# Side-chain substitutions in an antibody Fv directed at a DUF2288 protein

The starting design is an antibody Fv set against a helix and neighbouring strands of a DUF2288 domain-containing protein from Halothiobacillus. All structures and binding outcomes here are computed predictions rather than measurements.

Target: MNLPMNPENEPRDTVSTSIACEEPLDRWALFFGQTAPIGWAQIEPFFARGQVIHVGSSLDLVEVAVAVAEDDKSRVADWMASGDFVLLPTDIARHWSSDAADLWGVVVTPWVLIQDRSSNDAPVE

Starting design: VH: EVQLLESGGGLVQPGGSLRLSCAASGFTSDFLLMAWVRQAPGKGLEWVSRITLSSSYIHYADSVKGRFTISRDNSKNTLYLQMNSLRAEDTAVYYCAGFDDGSLSVLELLFAIVFDHWGQGTLVTVSS VL: DIQMTQSPSSLSASVGDRVTITCRASQSVSYYLAWYQQKPGKAPKLLIYKASTLQTGVPSRFSGSGSGTEFSLTISGLQPDDFATYYCQQLYGRSWTFGQGTKVEIK

Modelled complex:
Amino acid sequence: MNLPMNPENEPRDTVSTSIACEEPLDRWALFFGQTAPIGWAQIEPFFARGQVIHVGSSLDLVEVAVAVAEDDKSRVADWMASGDFVLLPTDIARHWSSDAADLWGVVVTPWVLIQDRSSNDAPVE
Amino acid sequence: EVQLLESGGGLVQPGGSLRLSCAASGFTSDFLLMAWVRQAPGKGLEWVSRITLSSSYIHYADSVKGRFTISRDNSKNTLYLQMNSLRAEDTAVYYCAGFDDGSLSVLELLFAIVFDHWGQGTLVTVSS
Amino acid sequence: DIQMTQSPSSLSASVGDRVTITCRASQSVSYYLAWYQQKPGKAPKLLIYKASTLQTGVPSRFSGSGSGTEFSLTISGLQPDDFATYYCQQLYGRSWTFGQGTKVEIK
Repeated sequence: MNLPMNPENEPRDTVSTSIACEEPLDRWALFFGQTAPIGWAQIEPFFARGQVIHVGSSLDLVEVAVAVAEDDKSRVADWMASGDFVLLPTDIARHWSSDAADLWGVVVTPWVLIQDRSSNDAPVE
Repeated sequence: EVQLLESGGGLVQPGGSLRLSCAASGFTSDFLLMAWVRQAPGKGLEWVSRITLSSSYIHYADSVKGRFTISRDNSKNTLYLQMNSLRAEDTAVYYCAGFDDGSLSVLELLFAIVFDHWGQGTLVTVSS
Repeated sequence: DIQMTQSPSSLSASVGDRVTITCRASQSVSYYLAWYQQKPGKAPKLLIYKASTLQTGVPSRFSGSGSGTEFSLTISGLQPDDFATYYCQQLYGRSWTFGQGTKVEIK
């Protein structure tokens, strides 16, 4: 039999083996690709259901998403202790609803993780 | 059954030092967070300090900053409080407290961090 | 620091009464609020977490409510075993502060 080449999966990928070898990286890449700017109008329905998490400006939002999806309790507990991972407070939500903020979001079902990149100099915590 | 037991309390003069220990026994998982909480005679509970499992995040009450140091040795399941420059107002029963995540997932932690395990306390008396 | 203020500081009630203790936070703590019971000479015992969730083994006569800045602990049908001091604690900020306590005396 000829080699069962997958010839145009340049650069020499095999379909299933390549995918299996990349599964740990796929999760990070998945959340990286899903992280996007977002407006308050899109966030509000999730906030009303208590599903929005405020992620501190010093954290890597994709790293946080991966940790949540991987059930990394120690890292999440660290971030909760530092004030960088909390359910979105009402006063911050009110501020975001009235001001143009540079908000970035990623979904880790059922949570919507939101980071304010316009105020990365936030004074406390 | 998990139990916390404090030790190292005693009588010390102002300006002195003590080191408190809190040993965990019967432990099936690590405490994600641990804390020291004190109670002066006849008074309420006062949070002193807390530390995460990784020891990466530590915070102190203003009344003890710069004088007290919290630490933990996870290989010994032991929490410590090094108390220096002790003052009369540091006189209290010192409780060790911990949060055991049990079988909680990360999705549940957001709502569940509390101190569900407490030791019986160790008395520190700072008096001339 | 987030300040926690309990009210009243003490109360007297009879067995069977319904009593309510309140706790106010100086800023929103969402529902990161716990209630503890402490009897003389003993360590505190967790009663309620997440503002309203009963800890395993706690009698159903205890209930909690509230969110944000206003919280309450209610004991429905007070029992002799409920003589104790009760504390709220916020776990939202970096300093996890307690209220000053409420002493409940049973007649």

Numbering runs sequentially along each chain. Heavy-chain CDR-H3 covers a hydrophobic surface that includes target V68, M80, L87 and W111, and its D101 forms a salt bridge with target K73. CDR-H2 hydrogen-bonds to target D78, while light-chain tyrosines lie along target V86, L87 and P89.

## 1. Heavy-chain I113L and light-chain L91H

Heavy-chain I113 in CDR-H3 rests on target M80; light-chain L91 in CDR-L3 has no stable target contact. The pair makes predicted binding much stronger, and the variant becomes the current lead. Heavy-chain L113 reaches target A77 as well as M80, and heavy-chain S56 gains a hydrogen bond to target D78. Leucine may fit the helix better, although light-chain H91, still without stable contact, could contribute indirectly.

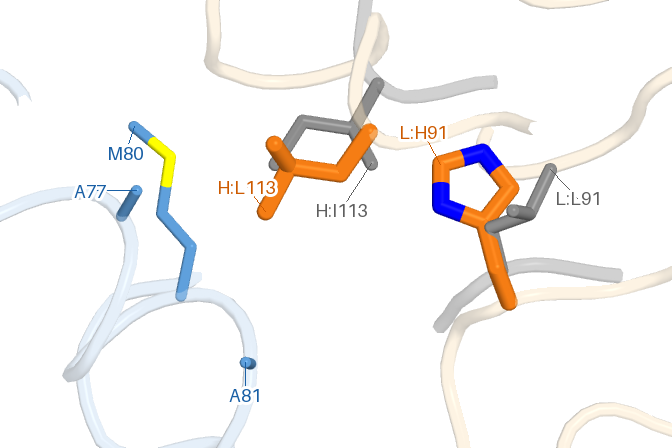
Heavy-chain I113L and light-chain L91H with target A77, M80 and A81 (old side chains gray, new orange, target blue). Throughout, dashed lines are the polar contacts of just the one model drawn; the description keeps to bonds found in a majority of the models.

## 2. Heavy-chain L109I/F111L

In CDR-H3, L109 contacts target K73 and M80, and F111 contacts target L87. The L109I/F111L variant is predicted to bind less avidly than the current lead. Heavy-chain I109 keeps only M80, and heavy-chain L111 just grazes L87, so reduced packing at either site may be responsible.

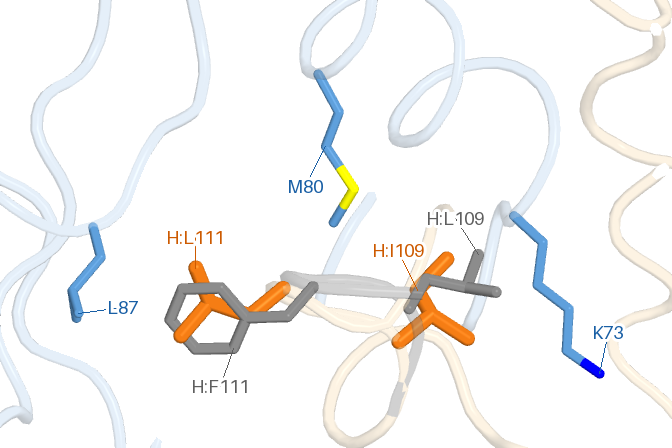
Heavy-chain L109I/F111L with target K73, M80 and L87.

## 3. Heavy-chain L53K/V106E

L53 in CDR-H2 skims target S74 and D78, while V106 in CDR-H3 nestles among target V68, D71, D72, K73 and V76. Against the target, L53K/V106E makes for a far worse predicted binder. Heavy-chain E106 retains only D71, a like charge, suggesting repulsion and lost hydrophobic packing. Heavy-chain K53 stays peripheral.

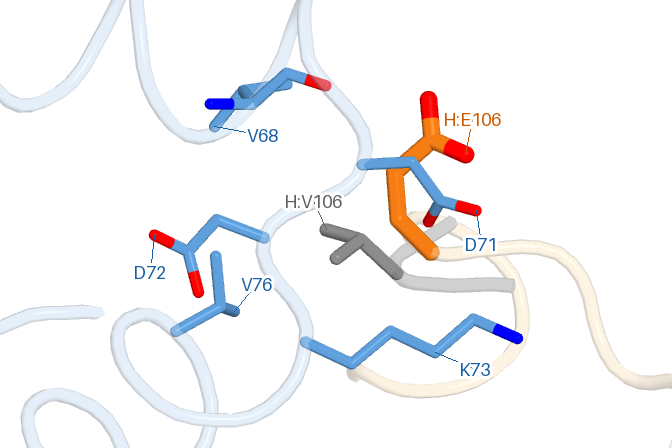
Heavy-chain V106E with target V68, D71, D72, K73 and V76.

## 4. Heavy-chain Y57E/L109D

Y57 in CDR-H2 lies against target A81 and S82, and heavy-chain L109 against target K73 and M80. In this binder, Y57E/L109D sharply reduces modelled binding. The pose shifts: heavy-chain D109 loses stable contact, and heavy-chain E57 additionally meets target D78. Carboxylates probably suit neither the methionine surface nor that acidic neighbour.

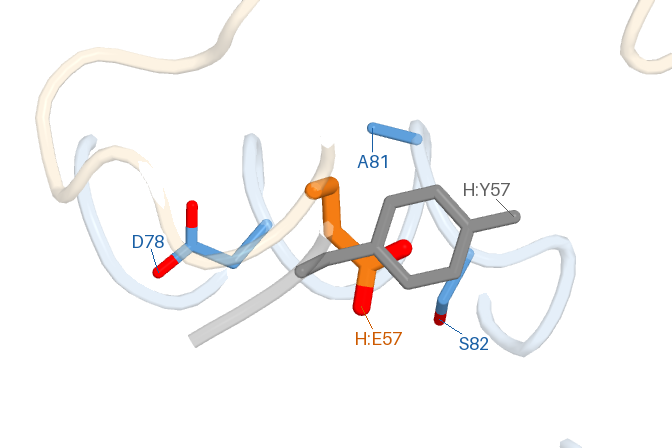
Heavy-chain Y57E with target D78, A81 and S82.

## 5. Heavy-chain T52I/L109M

T52 in CDR-H2 hydrogen-bonds to target D78, and heavy-chain L109 spans target K73 and M80. Were the binder to adopt T52I/L109M, the expected result would be weaker binding. Methionine keeps both partners, but target D78 loses its hydrogen bonds from heavy-chain positions 52 and 54. A less polar setting for this carboxylate may be the cost.

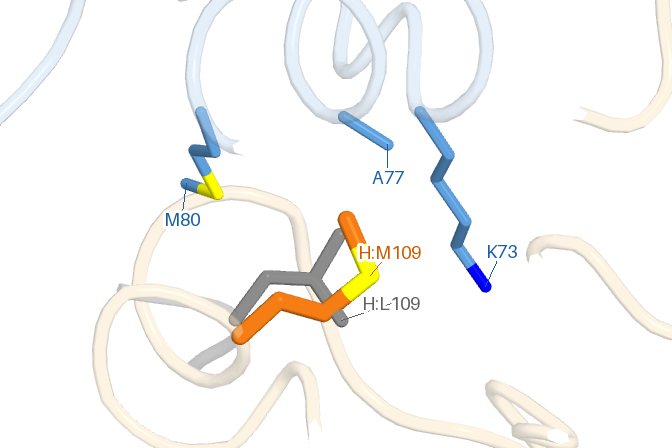
Heavy-chain L109M with target K73, A77 and M80.

## 6. Heavy-chain L107M/L110F

In CDR-H3, L107 touches target P110 and W111, and L110 sits among target I53, M80, F85, V86, L87 and W111. The substitutions make computed binding much weaker. Heavy-chain M107 trades P110 for target V68 and F85, while heavy-chain F110 loses W111. The ring may fit this pocket poorly, though its effect is not isolated.

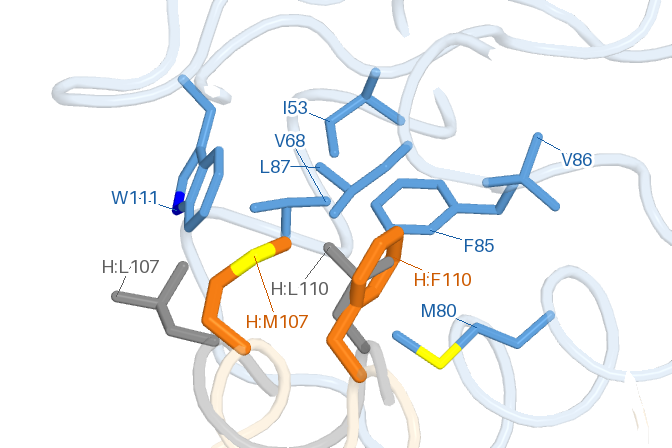
Heavy-chain L107M/L110F with target I53, V68, M80, F85 and W111.

## 7. Heavy-chain L33S/F111V

L33 in CDR-H1 brushes target A81, and heavy-chain F111 leans on target L87. The variant is predicted to bind far less avidly than the current lead. Serine makes no stable contact and valine scarcely reaches L87, suggesting that the smaller side chains leave space unfilled.

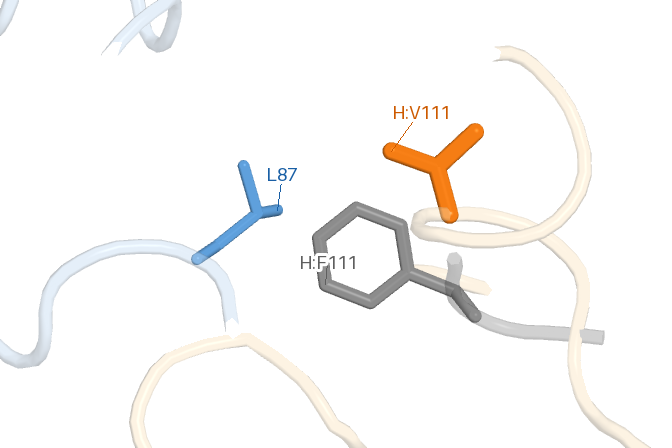
Heavy-chain F111V with target L87.

## 8. Heavy-chain Y57L/G102Y

Heavy-chain Y57 covers target A81 and S82, while G102 in CDR-H3 lightly touches target K73. The pair makes for a much poorer binder in the prediction. Heavy-chain L57 exchanges A81 for target D78, the new tyrosine adds little contact, and heavy-chain L104 loses its backbone hydrogen bond to K73. The loop may need glycine's flexibility.

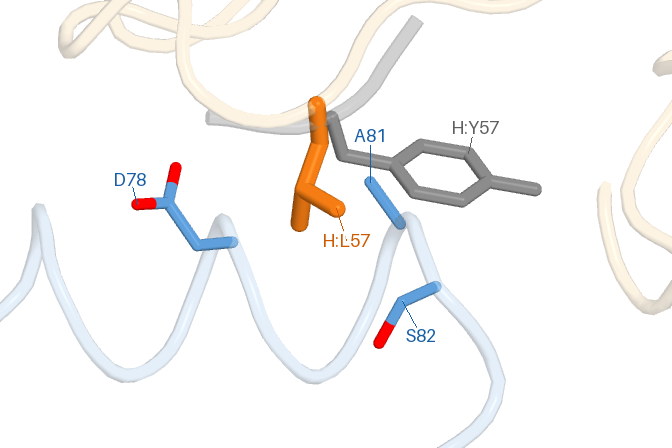
Heavy-chain Y57L with target D78, A81 and S82.

## 9. Light-chain Y32V

Y32 in CDR-L1 contacts target V86 and hydrogen-bonds to the backbone of target L87. In this binder, Y32V reduces predicted binding. Valine, short and without a hydroxyl, loses both interactions. Light-chain Y92 picks up a bond to the same backbone, apparently without making up the loss.

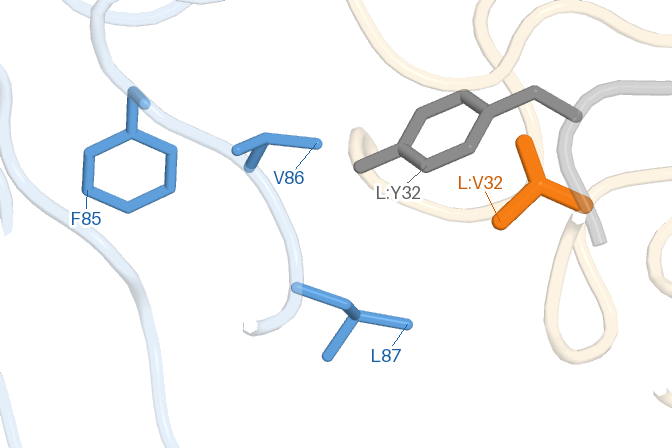
Light-chain Y32V with target F85, V86 and L87.

## 10. Heavy-chain T52N/F111D

Heavy-chain T52 bonds to target D78, and heavy-chain F111 rests against target L87. Were the binder to take on both substitutions, a large loss of binding would be expected. The complex cannot be modelled confidently, so contacts offer no explanation. Placing a charge beside hydrophobic L87 is one plausible penalty.

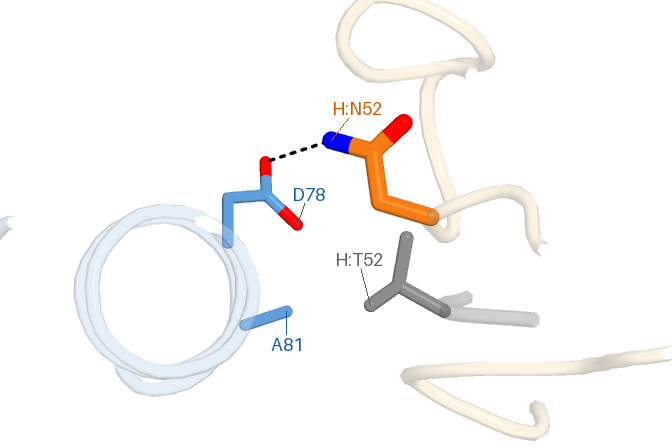
Heavy-chain T52N with target D78 and A81.

## 11. Heavy-chain L33R/L110Y

Heavy-chain L33 just reaches target A81, and heavy-chain L110 fills the pocket around target I53 and F85. Against the target, L33R/L110Y makes for a far worse modelled binder. Tyrosine keeps the pocket contacts and bonds to the F85 backbone, but heavy-chain L109 and F111 lose target M80 and L87, respectively. Arginine only grazes M80. Either bulkier residue may displace its neighbours.

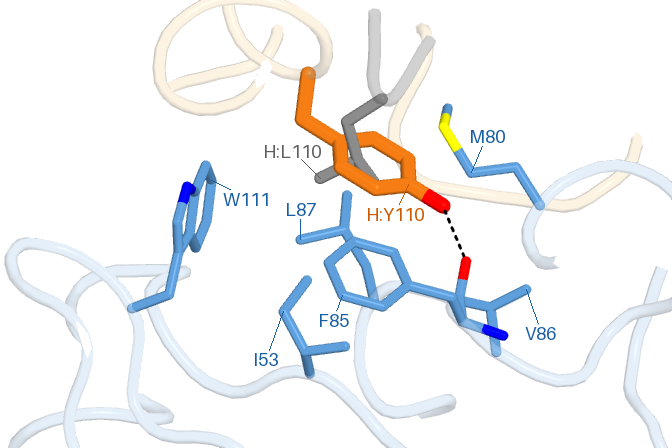
Heavy-chain L110Y with target I53, M80, F85, L87 and W111.

## 12. Heavy-chain R50F/L109I

R50 in CDR-H2 hydrogen-bonds to the backbone of target A81; heavy-chain L109 contacts target K73 and M80. The pair makes predicted binding much weaker. Phenylalanine loses the bond, while isoleucine keeps both partners. Heavy-chain L110 and L113 lose target V86 and A77, respectively, hinting at disturbed loop packing, though these changes explain the large drop only partly.

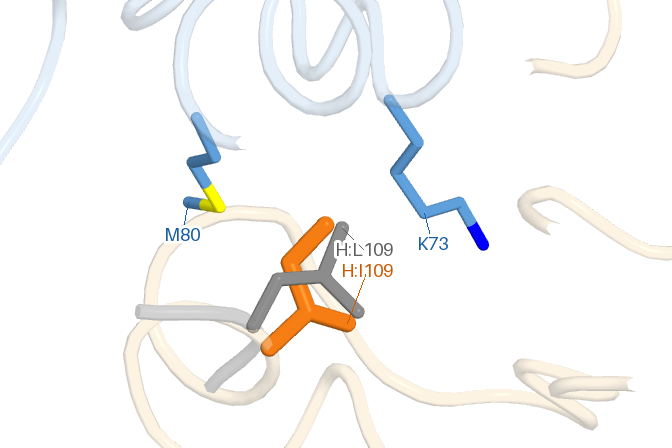
Heavy-chain L109I with target K73 and M80.

## 13. Light-chain Y92F

Y92 in CDR-L3 lies against target P89. The Y92F variant is expected to bind about as well as the current lead, which is retained. Phenylalanine preserves the proline contact, suggesting that the ring suffices in this setting.

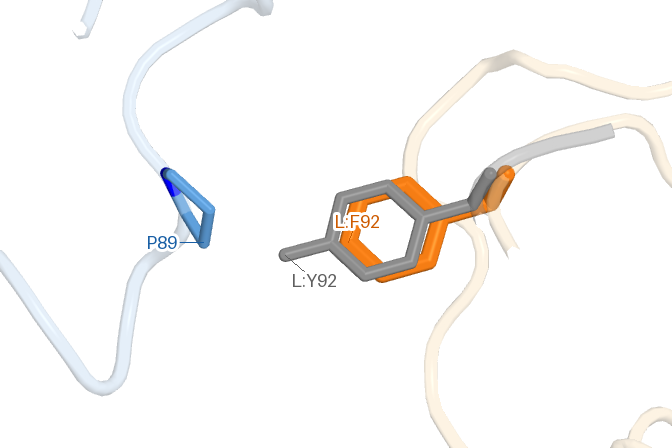
Light-chain Y92F with target P89.

## 14. Heavy-chain L107D

Heavy-chain L107 contacts target P110 and W111. In this binder, L107D boosts predicted binding and is carried forward. Aspartate gives up P110 but stays against W111 and hydrogen-bonds to it, suggesting that an acceptor near the indole NH is favorable. Elsewhere, light-chain Y32 and Y92 gain interactions with target L87, while heavy-chain R50 and T52 lose their hydrogen bonds, which therefore appear dispensable.

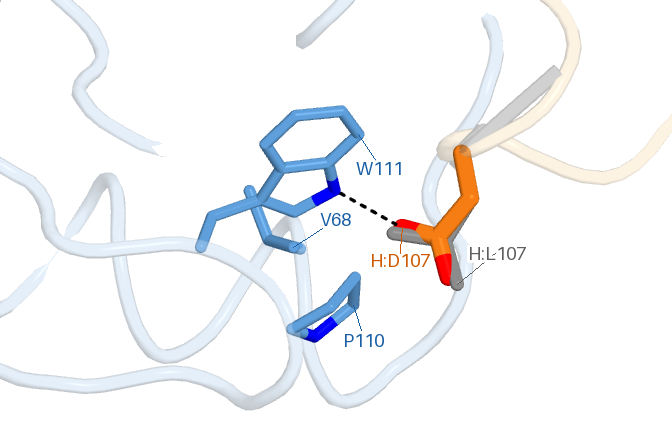
Heavy-chain L107D with target V68, P110 and W111.

## The resulting design

The best design combines heavy-chain L107D/I113L with light-chain L91H, from rounds 1 and 14, and is predicted to bind far better than the start.

Final design: VH: EVQLLESGGGLVQPGGSLRLSCAASGFTSDFLLMAWVRQAPGKGLEWVSRITLSSSYIHYADSVKGRFTISRDNSKNTLYLQMNSLRAEDTAVYYCAGFDDGSLSVDELLFALVFDHWGQGTLVTVSS VL: DIQMTQSPSSLSASVGDRVTITCRASQSVSYYLAWYQQKPGKAPKLLIYKASTLQTGVPSRFSGSGSGTEFSLTISGLQPDDFATYYCQQHYGRSWTFGQGTKVEIK

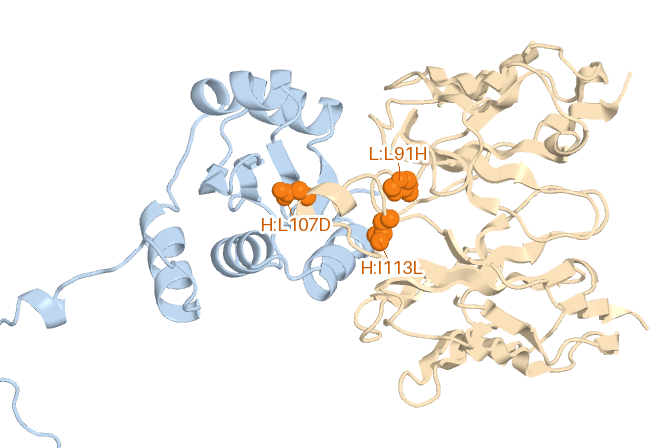
The final complex, with the target pale blue, the binder pale orange and the substituted side chains as orange spheres.

The predictions favor an aliphatic core in heavy-chain CDR-H3: V106 near target V68 and V76, L109 and L113 on target M80, and L110 beside target I53 and F85. They favor aromatic rings at heavy-chain 111 and light-chain 32 and 92, along target V86 to P89. Polar partners complete the site: heavy-chain D101 for target K73, heavy-chain D107 for target W111, and small CDR-H2 hydroxyl residues around target D78.

The predictions disfavor shrinking light-chain Y32. They also argue against acids at heavy-chain 57, 106, 109 and 111, rings at heavy-chain 102 and 110, and smaller residues at heavy-chain 111, although these warnings rest on paired substitutions and are less certain for any single position.